# Side chain by side chain: a minibinder for a Coxiella nuclease

The surface this binder covers is a patch where a helix lies beside several strands, with hydrophobic side chains in the middle and charged ones around the rim. It belongs to the putative pre-16S rRNA nuclease of Coxiella burnetii. The binder is an 88-residue miniprotein that meets it with three helices and nearby loops.

Target sequence: MPNQNLIALGFDFGMKRIGVAVGQTVTHSANAIAILKAQDGVPDWEKIKMLIETWHANVLVVGIPYNMDGSEQTLTFAARKFARKLQTRFGLPVSMVDERLTTIEAKRQWYEQGLTKRPQHLDNYAAKLILEQWLQEQKNE

Starting binder: SPDPFAAPYQRLKNVAKQYIKAGMIKEAVEWLKKQVKLLEKVFGGQEADSPDIKKLMKDQKKFLKKVKKLIKKVEKLLKKAEKTGGLQ

Modelled complex:
């Protein structure tokens, strides 16, 4: 099958803030571009529409924050609700990524490279790592 | 640290180049200006709560400056095309 050039937006969901990254299947890389304010998990949906328009996004990717044992927590349900609202509001395919794999890999990369002592909180880099995990999964199609 | 907006910038530039290649130089300017307006709205209201967010906001400002410089370059191309009758 021909290799599609998809433009993706990745989301690091949070109740107060949602990190956003943009990436492409052609380069299999992502860049963090914005942190959106959210109130109780609800962002300004118009800002997401503007981001989709600016980069001509074809697919949306949402990180899902499970507990390390695989069980669900309150944030897990809220992230799934956010993903469903993205699909309903914008009519684009929405993929979900298990954040346990991205969080562990990020910690390993940062420590092994000596770039920093350790990440303190979920910042805009988490959206980049979420989207890059999804992009890597596209290589295996 | 690499510029996190290098690839996002290149994507906007490539879209503008496609307009220019099609002889739609005015449309390239209008499209780029629209993107600046949209991005300024998206970036508005971010809270500088941490060093990572402050760095992101600084990089966002640099990115918008680069796009505005690109707009000026494309406007110069538009003026040249209008002066020669816009043929090609």
């Amino acid at each position: 099958m021909p290799n599609q050039n998809l433009i993706a937006l990745g989301f690091d969901f949070g109740m107060k803030r949602i990190g956003v990254a943009v990436g492409q299947t052609v380069t299999h890389s992502a860049n963090a571009i914005a942190i959106l304010k959210a109130q109780d998990g609800v962002p300004d949906w118009e800002k997401i529409k503007m981001l989709i328009e600016t980069w001509h996004a074809n697919v949306l990717v949402v990180g899902i924050p499970y507990n390390m044992d695989g069980s669900e927590q309150t944030l897990t349900f809220a992230a799934r609700k956010f993903a469903r609202k993205l699909q309903t509001r914008f009519g684009l395919p929405v993929s979900m990524v298990d954040e346990r794999l991205t969080t562990i890999e990020a910690k390993r990369q940062w420590y092994e490279q000596g770039l920093t002592k350790r990440p303190q909180h979920l910042d805009n880099y988490a959206a980049k790592l979420i989207l890059e995990q999804w992009l890597q999964e596209q290589k295996n199609e | 640290s690499p510029d996190p907006f290098a690839a996002p910038y290149q994507r906007l530039k490539n879209v503008a180049k496609q307009y220019i290649k099609a002889g739609m130089i005015k449309e390239a300017v209008e499209w780029l200006k629209k993107q600046v307006k949209l991005l300024e709205k998206v970036f508005g209201g971010q809270e500088a709560d941490s060093p990572d967010i402050k760095k992101l906001m600084k990089d966002q400002k640099k990115f918008l400056k680069k796009v505005k410089k690109l707009i000026k370059k494309v406007e110069k191309l538009l003026k040249k095309a209008e002066k020669t009758g816009g043929l090609q």

At the start, the binder's first helix lies against target N31, W55 and H56. Its second follows the target helix from K47 to W55, and its third covers the strand residues I33 to I35. The loop between those two binder helices forms salt bridges with target R17 and K37.

Every structure and outcome here comes from computational prediction, with no laboratory measurement behind it. Each round applies one or more swaps to the working design, meaning the highest-ranked sequence so far.

## Round 1: K34N

K34N, in the binder's second helix, ranks lower than the start. The lysine forms a salt bridge with target E53, whereas the shorter, neutral asparagine finds no steady partner. Binder L38 also loses touch with E53, so a looser fit along this edge may explain the drop. K34 stays.

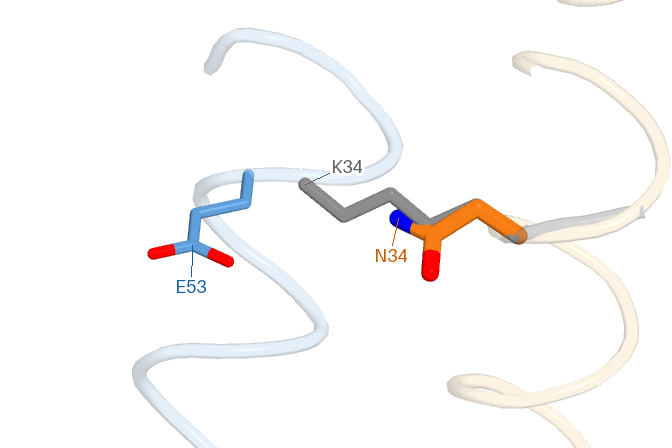
K34N near target E53, with the old side chain in gray, the new one in orange and the target in blue. The close-ups each come from a single predicted structure, whose polar contacts are dashed; some don't hold up in repeat predictions, and the text doesn't count them.

## Round 2: Q35Y/L38H

The second-helix pair Q35Y/L38H comes out far behind in the prediction. Binder Q35 hydrogen-bonds to target T54, while tyrosine bonds to H56 and the backbone of E53 and T54. Histidine keeps the leucine's contacts with target M50 and E53, but binder K34 loses its salt bridge. The rings may sit awkwardly against the target helix, though neither swap can be blamed alone. Both are dropped.

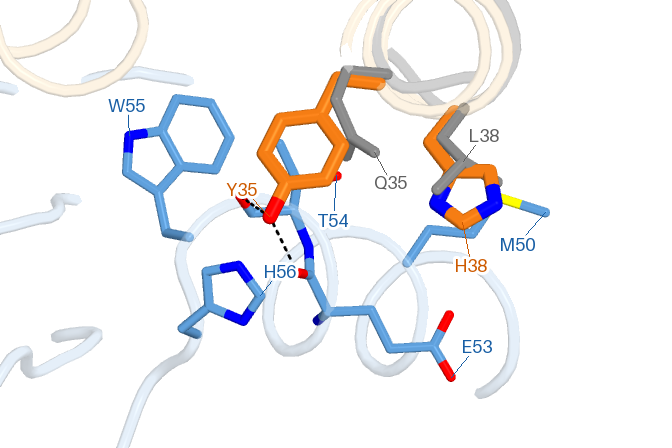
Q35Y/L38H with target M50, E53, T54, W55 and H56.

## Round 3: Q46Y

Q46Y, in the loop after the second helix, leaves the ranking about level. Glutamine's hydrogen bond to the backbone of target I35 gives way to one with R17, and the ring rests against R17, I35 and K37. Binder K34 and E47 lose their salt bridges, so gains and losses may cancel. The working design keeps Q46.

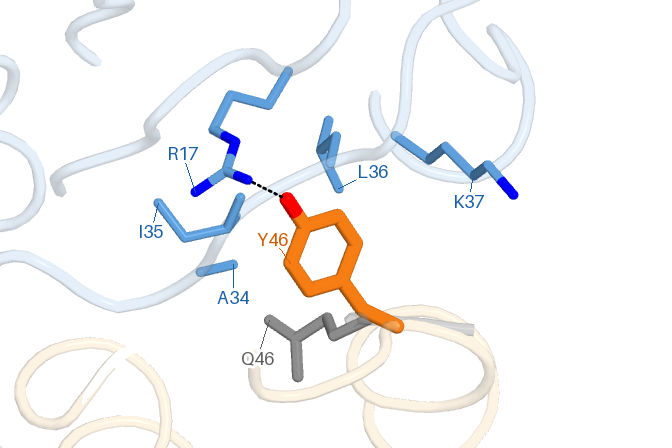
Q46Y among target R17, I35 and K37.

## Round 4: G45S

G45S, at the end of the second helix, is predicted to boost binding. Glycine only grazes target K37, and serine only grazes K37 and K47. Elsewhere, binder W31 meets target H56, while binder F43 and G44 lose contacts. These shifts do not clearly explain the gain, though a small polar side chain may suit this helix end. S45 joins the working design.

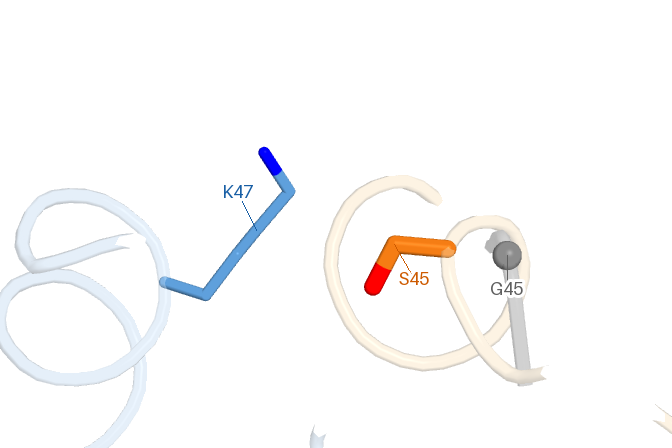
G45S beside target K47.

## Round 5: Q35S/I53Q

With Q35S/I53Q, the design is expected to be a weaker binder. Serine scarcely reaches target T54, losing the glutamine's hydrogen bond. In the third helix, isoleucine's hydrophobic contact with target I35 is replaced by a polar side chain that merely brushes R17, I35 and N124. Either loss could account for the result, and neither swap is kept.

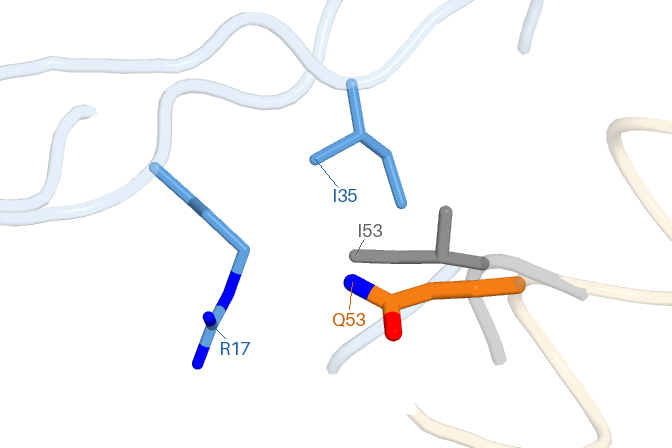
I53Q with target R17 and I35.

## Round 6: S45V

S45V ranks far lower. Serine sits lightly by target K37 and K47, but with valine the complex has no reliable predicted arrangement, so there are no new contacts to read. Valine branches close to the backbone, which may be hard to accommodate where the helix ends. Serine remains.

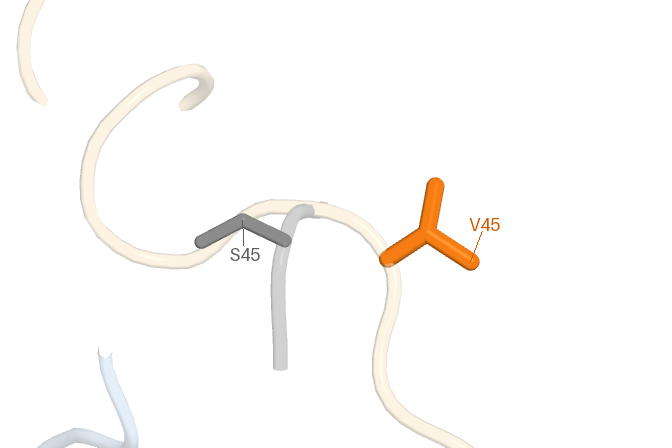
S45V, with the old binder laid onto the new pose and no target residue near enough to draw.

## Round 7: S45Q/D52L

Together, S45Q/D52L are predicted to diminish binding. Glutamine leans on target K47 more fully than serine does. In the third helix, binder D52 hydrogen-bonds to the backbone of target H121 and touches N124, despite the like charge of D123 nearby. Leucine contacts target Y125 instead. Giving up those polar contacts may be the cost, but the swaps are not separated. Both are set aside.

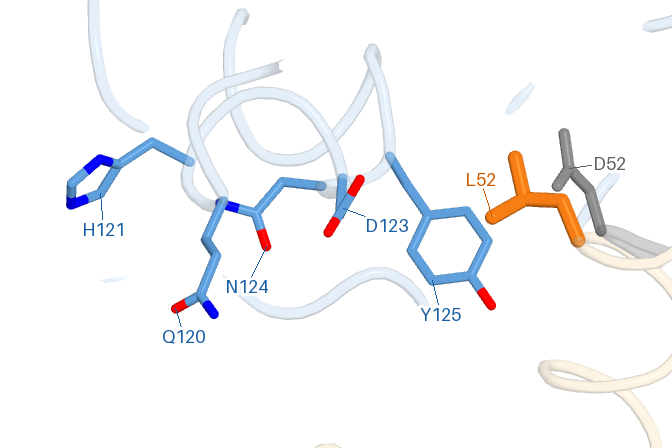
D52L beside target Q120, H121, D123, N124 and Y125.

## Round 8: L38N

L38N comes out slightly ahead in the prediction. Both side chains rest on target M50 from the second helix. The new contacts appear in the first helix, where binder P8 reaches target V22 and binder L12 reaches target T54. A smaller residue may let the binder settle a little differently. N38 is carried forward with S45.

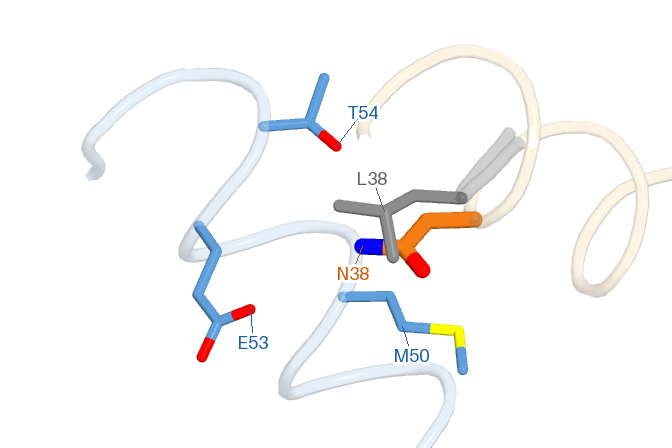
L38N with target M50, E53 and T54.

## Round 9: L39N

One position along, L39N is expected to make a far weaker binder. Leucine nestles against target T54 and W55, and the asparagine variant yields no trustworthy binding pose. A polar amide is probably a poor substitute for a hydrocarbon next to the tryptophan ring, where it would shed water with little in return. L39 stays.

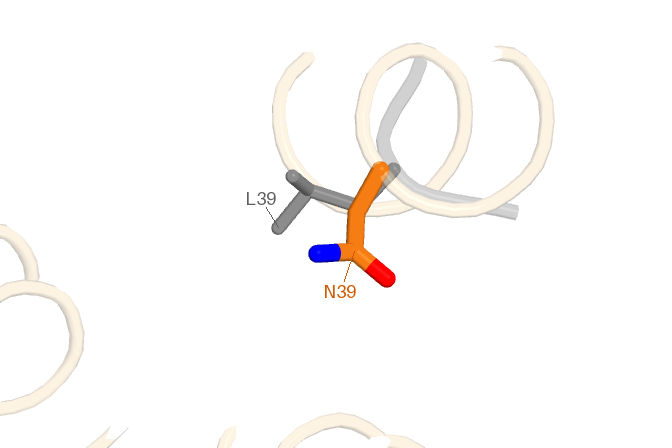
L39N, with the old binder overlaid on the new pose and no target residue within drawing range.

## Round 10: V42M

V42M, also in the second helix, falls far behind in the prediction. Methionine keeps valine's contacts with target K47, M50 and L51 and extends to L36. Meanwhile, binder P8, R11 and L12 each lose a contact. The longer side chain may overfill a site suited to valine and shift the binder. The swap is dropped.

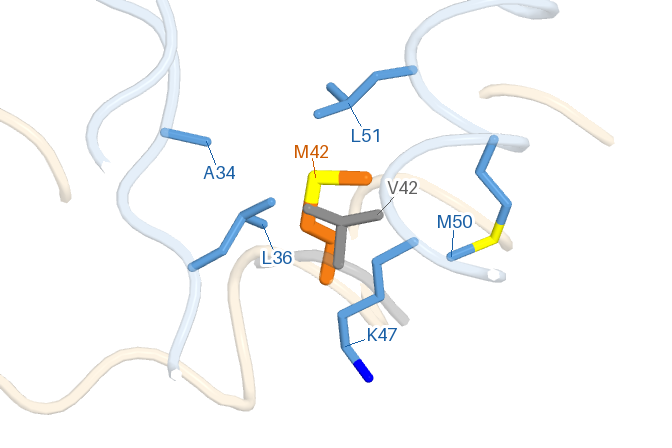
V42M among target A34, L36, K47, M50 and L51.

## Round 11: A7E

Predicted binding is essentially unchanged by A7E in the first helix. Alanine skims target N31, while glutamate hydrogen-bonds to T27 and S29. Such bonds may add little because water competes for them, and some packing by binder P8, R11 and L12 is lost. A7 remains.

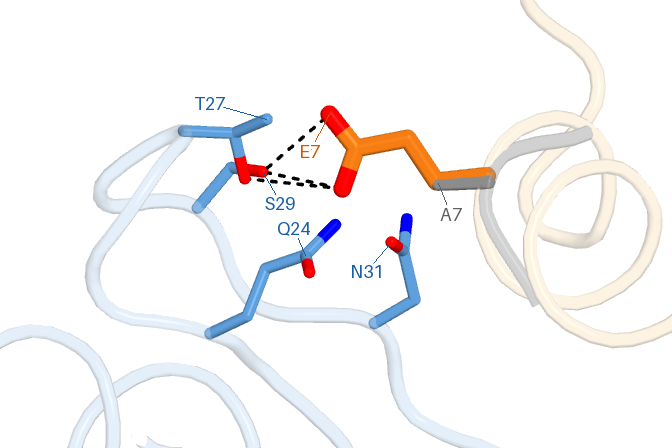
A7E near target Q24, T27, S29 and N31.

## Round 12: S45D

S45D ranks about the same as the working design, in which serine now rests against target K47. Aspartate keeps that contact and adds salt bridges to target K37 and K47. The charges match, but pairing with flexible surface lysines may only repay the cost of displacing water. Serine is retained.

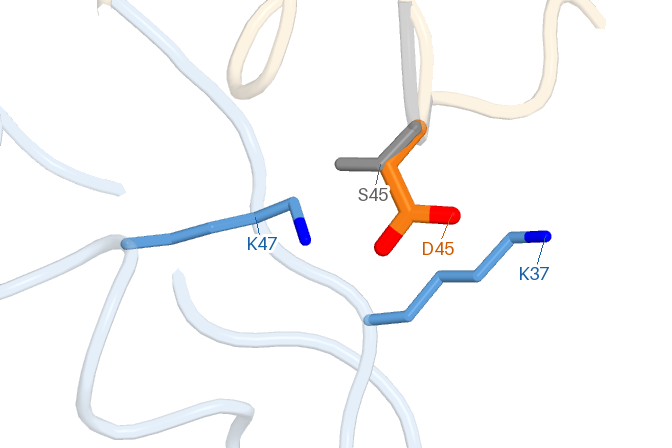
S45D with target K37 and K47.

## Round 13: R11F

R11F, in the first helix, comes out even in the prediction. Arginine lies against target I7 and W55, and phenylalanine does likewise while also reaching H56. Binder P8 and L12 lose some packing. The tie suggests that this position needs nonpolar reach more than positive charge. R11 stays in the working design.

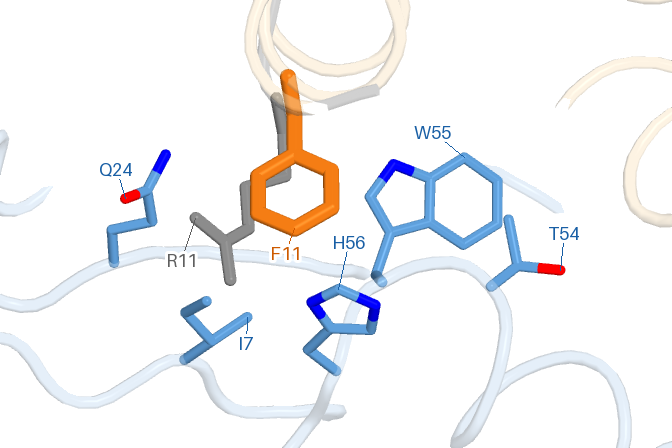
R11F beside target I7, Q24, T54, W55 and H56.

## Round 14: P8Q/R11V

P8Q/R11V is predicted to diminish binding sharply. Proline fits against target V22, N31 and W55. Glutamine still touches W55 and bonds to the backbone of T54, but leaves the strand residues behind. The short valine gives up arginine's contacts with target I7 and W55 and hardly reaches H56. The first helix probably loses its snug seat, through either swap or both, and neither is kept.

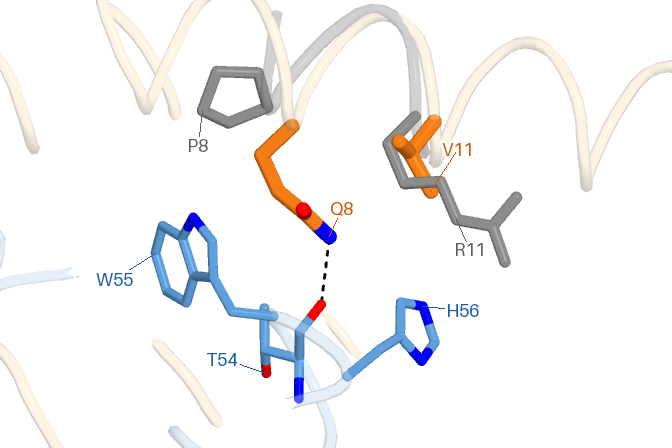
P8Q/R11V with target T54, W55 and H56, the old binder laid onto the new pose.

## Round 15: R11M/V15I

R11M/V15I ranks slightly higher. Methionine preserves the contacts with target I7 and W55 and adds Q24. A helical turn away, isoleucine keeps valine's contact with target H56 and extends to W55. Binder P8 gains target I33, although binder L12 loses T54 and W55. Fuller hydrophobic cover from these positions may explain the small gain, which belongs to the pair. Both swaps are carried forward.

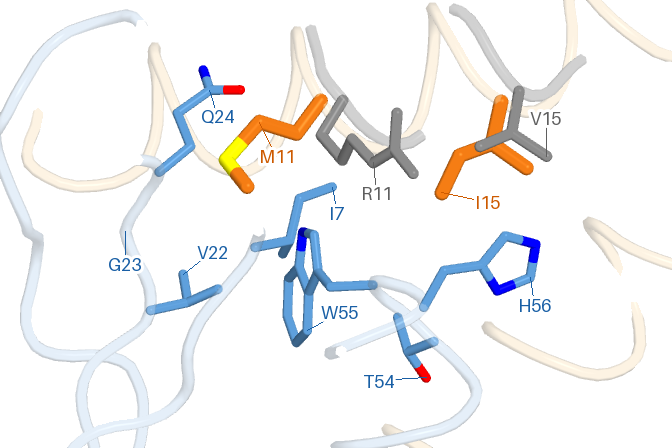
R11M/V15I among target I7, V22, Q24, W55 and H56.

## Round 16: N38D/S45G

N38D/S45G makes no clear difference to the ranking. Aspartate keeps asparagine's contact with target M50 but puts a negative charge near E53. Glycine loosens the contact with target K47, while binder F43, D49 and D52 gain packing. The contacts do not settle why returning to glycine costs nothing evident here, when serine helps in round 4. The working design is unchanged.

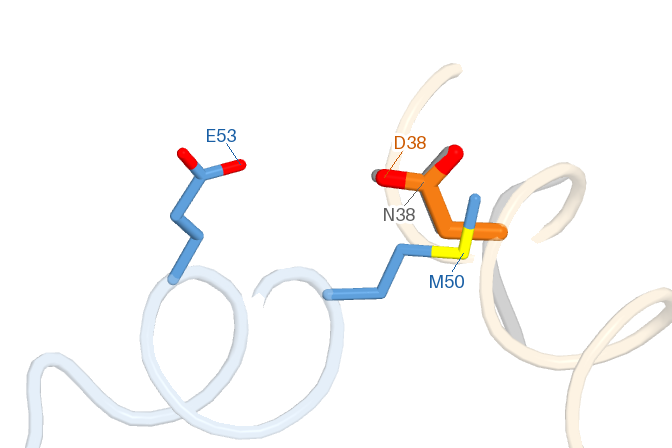
N38D beside target M50 and E53.

## What this target wants from a binder

The best design overall is that of round 15. It carries R11M/V15I/L38N/G45S, ranks far higher than the start and has a confidently predicted interface.

Final binder: SPDPFAAPYQMLKNIAKQYIKAGMIKEAVEWLKKQVKNLEKVFGSQEADSPDIKKLMKDQKKFLKKVKKLIKKVEKLLKKAEKTGGLQ

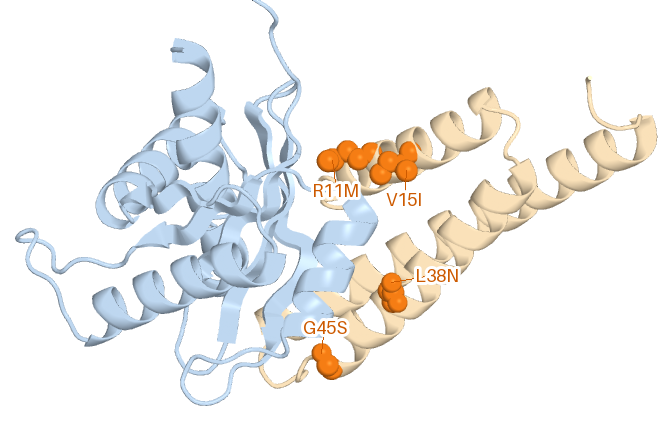
The final complex, with the target in pale blue, the binder in pale orange and the side chains that differ from the start as orange spheres.

The predictions favor well-fitted hydrophobic side chains against the target helix. The clearest cases are binder L39 against target T54 and W55, and compact V42 against target M50 and L51. Binder P8, M11, I15 and F63 also surround target W55, with position 11 accepting long or aromatic side chains.

Along the target's I33 to I35 strand, the modelled interface uses nonpolar binder F5, I53 and L56, while binder Q46 and Q60 hydrogen-bond to the backbone. Most of these are never varied, and the case for keeping binder P8, Q35, D52 and I53 rests on paired swaps.

At the rim, the predictions favor lysine over asparagine at binder position 34, asparagine slightly over leucine at 38, and a small polar serine or aspartate at 45. They argue against asparagine at 39, methionine at 42 and valine at 45. Extra hydrogen bonds or salt bridges from positions 7 and 45 bring no predicted gain, so the fit of the hydrophobic center deserves attention first.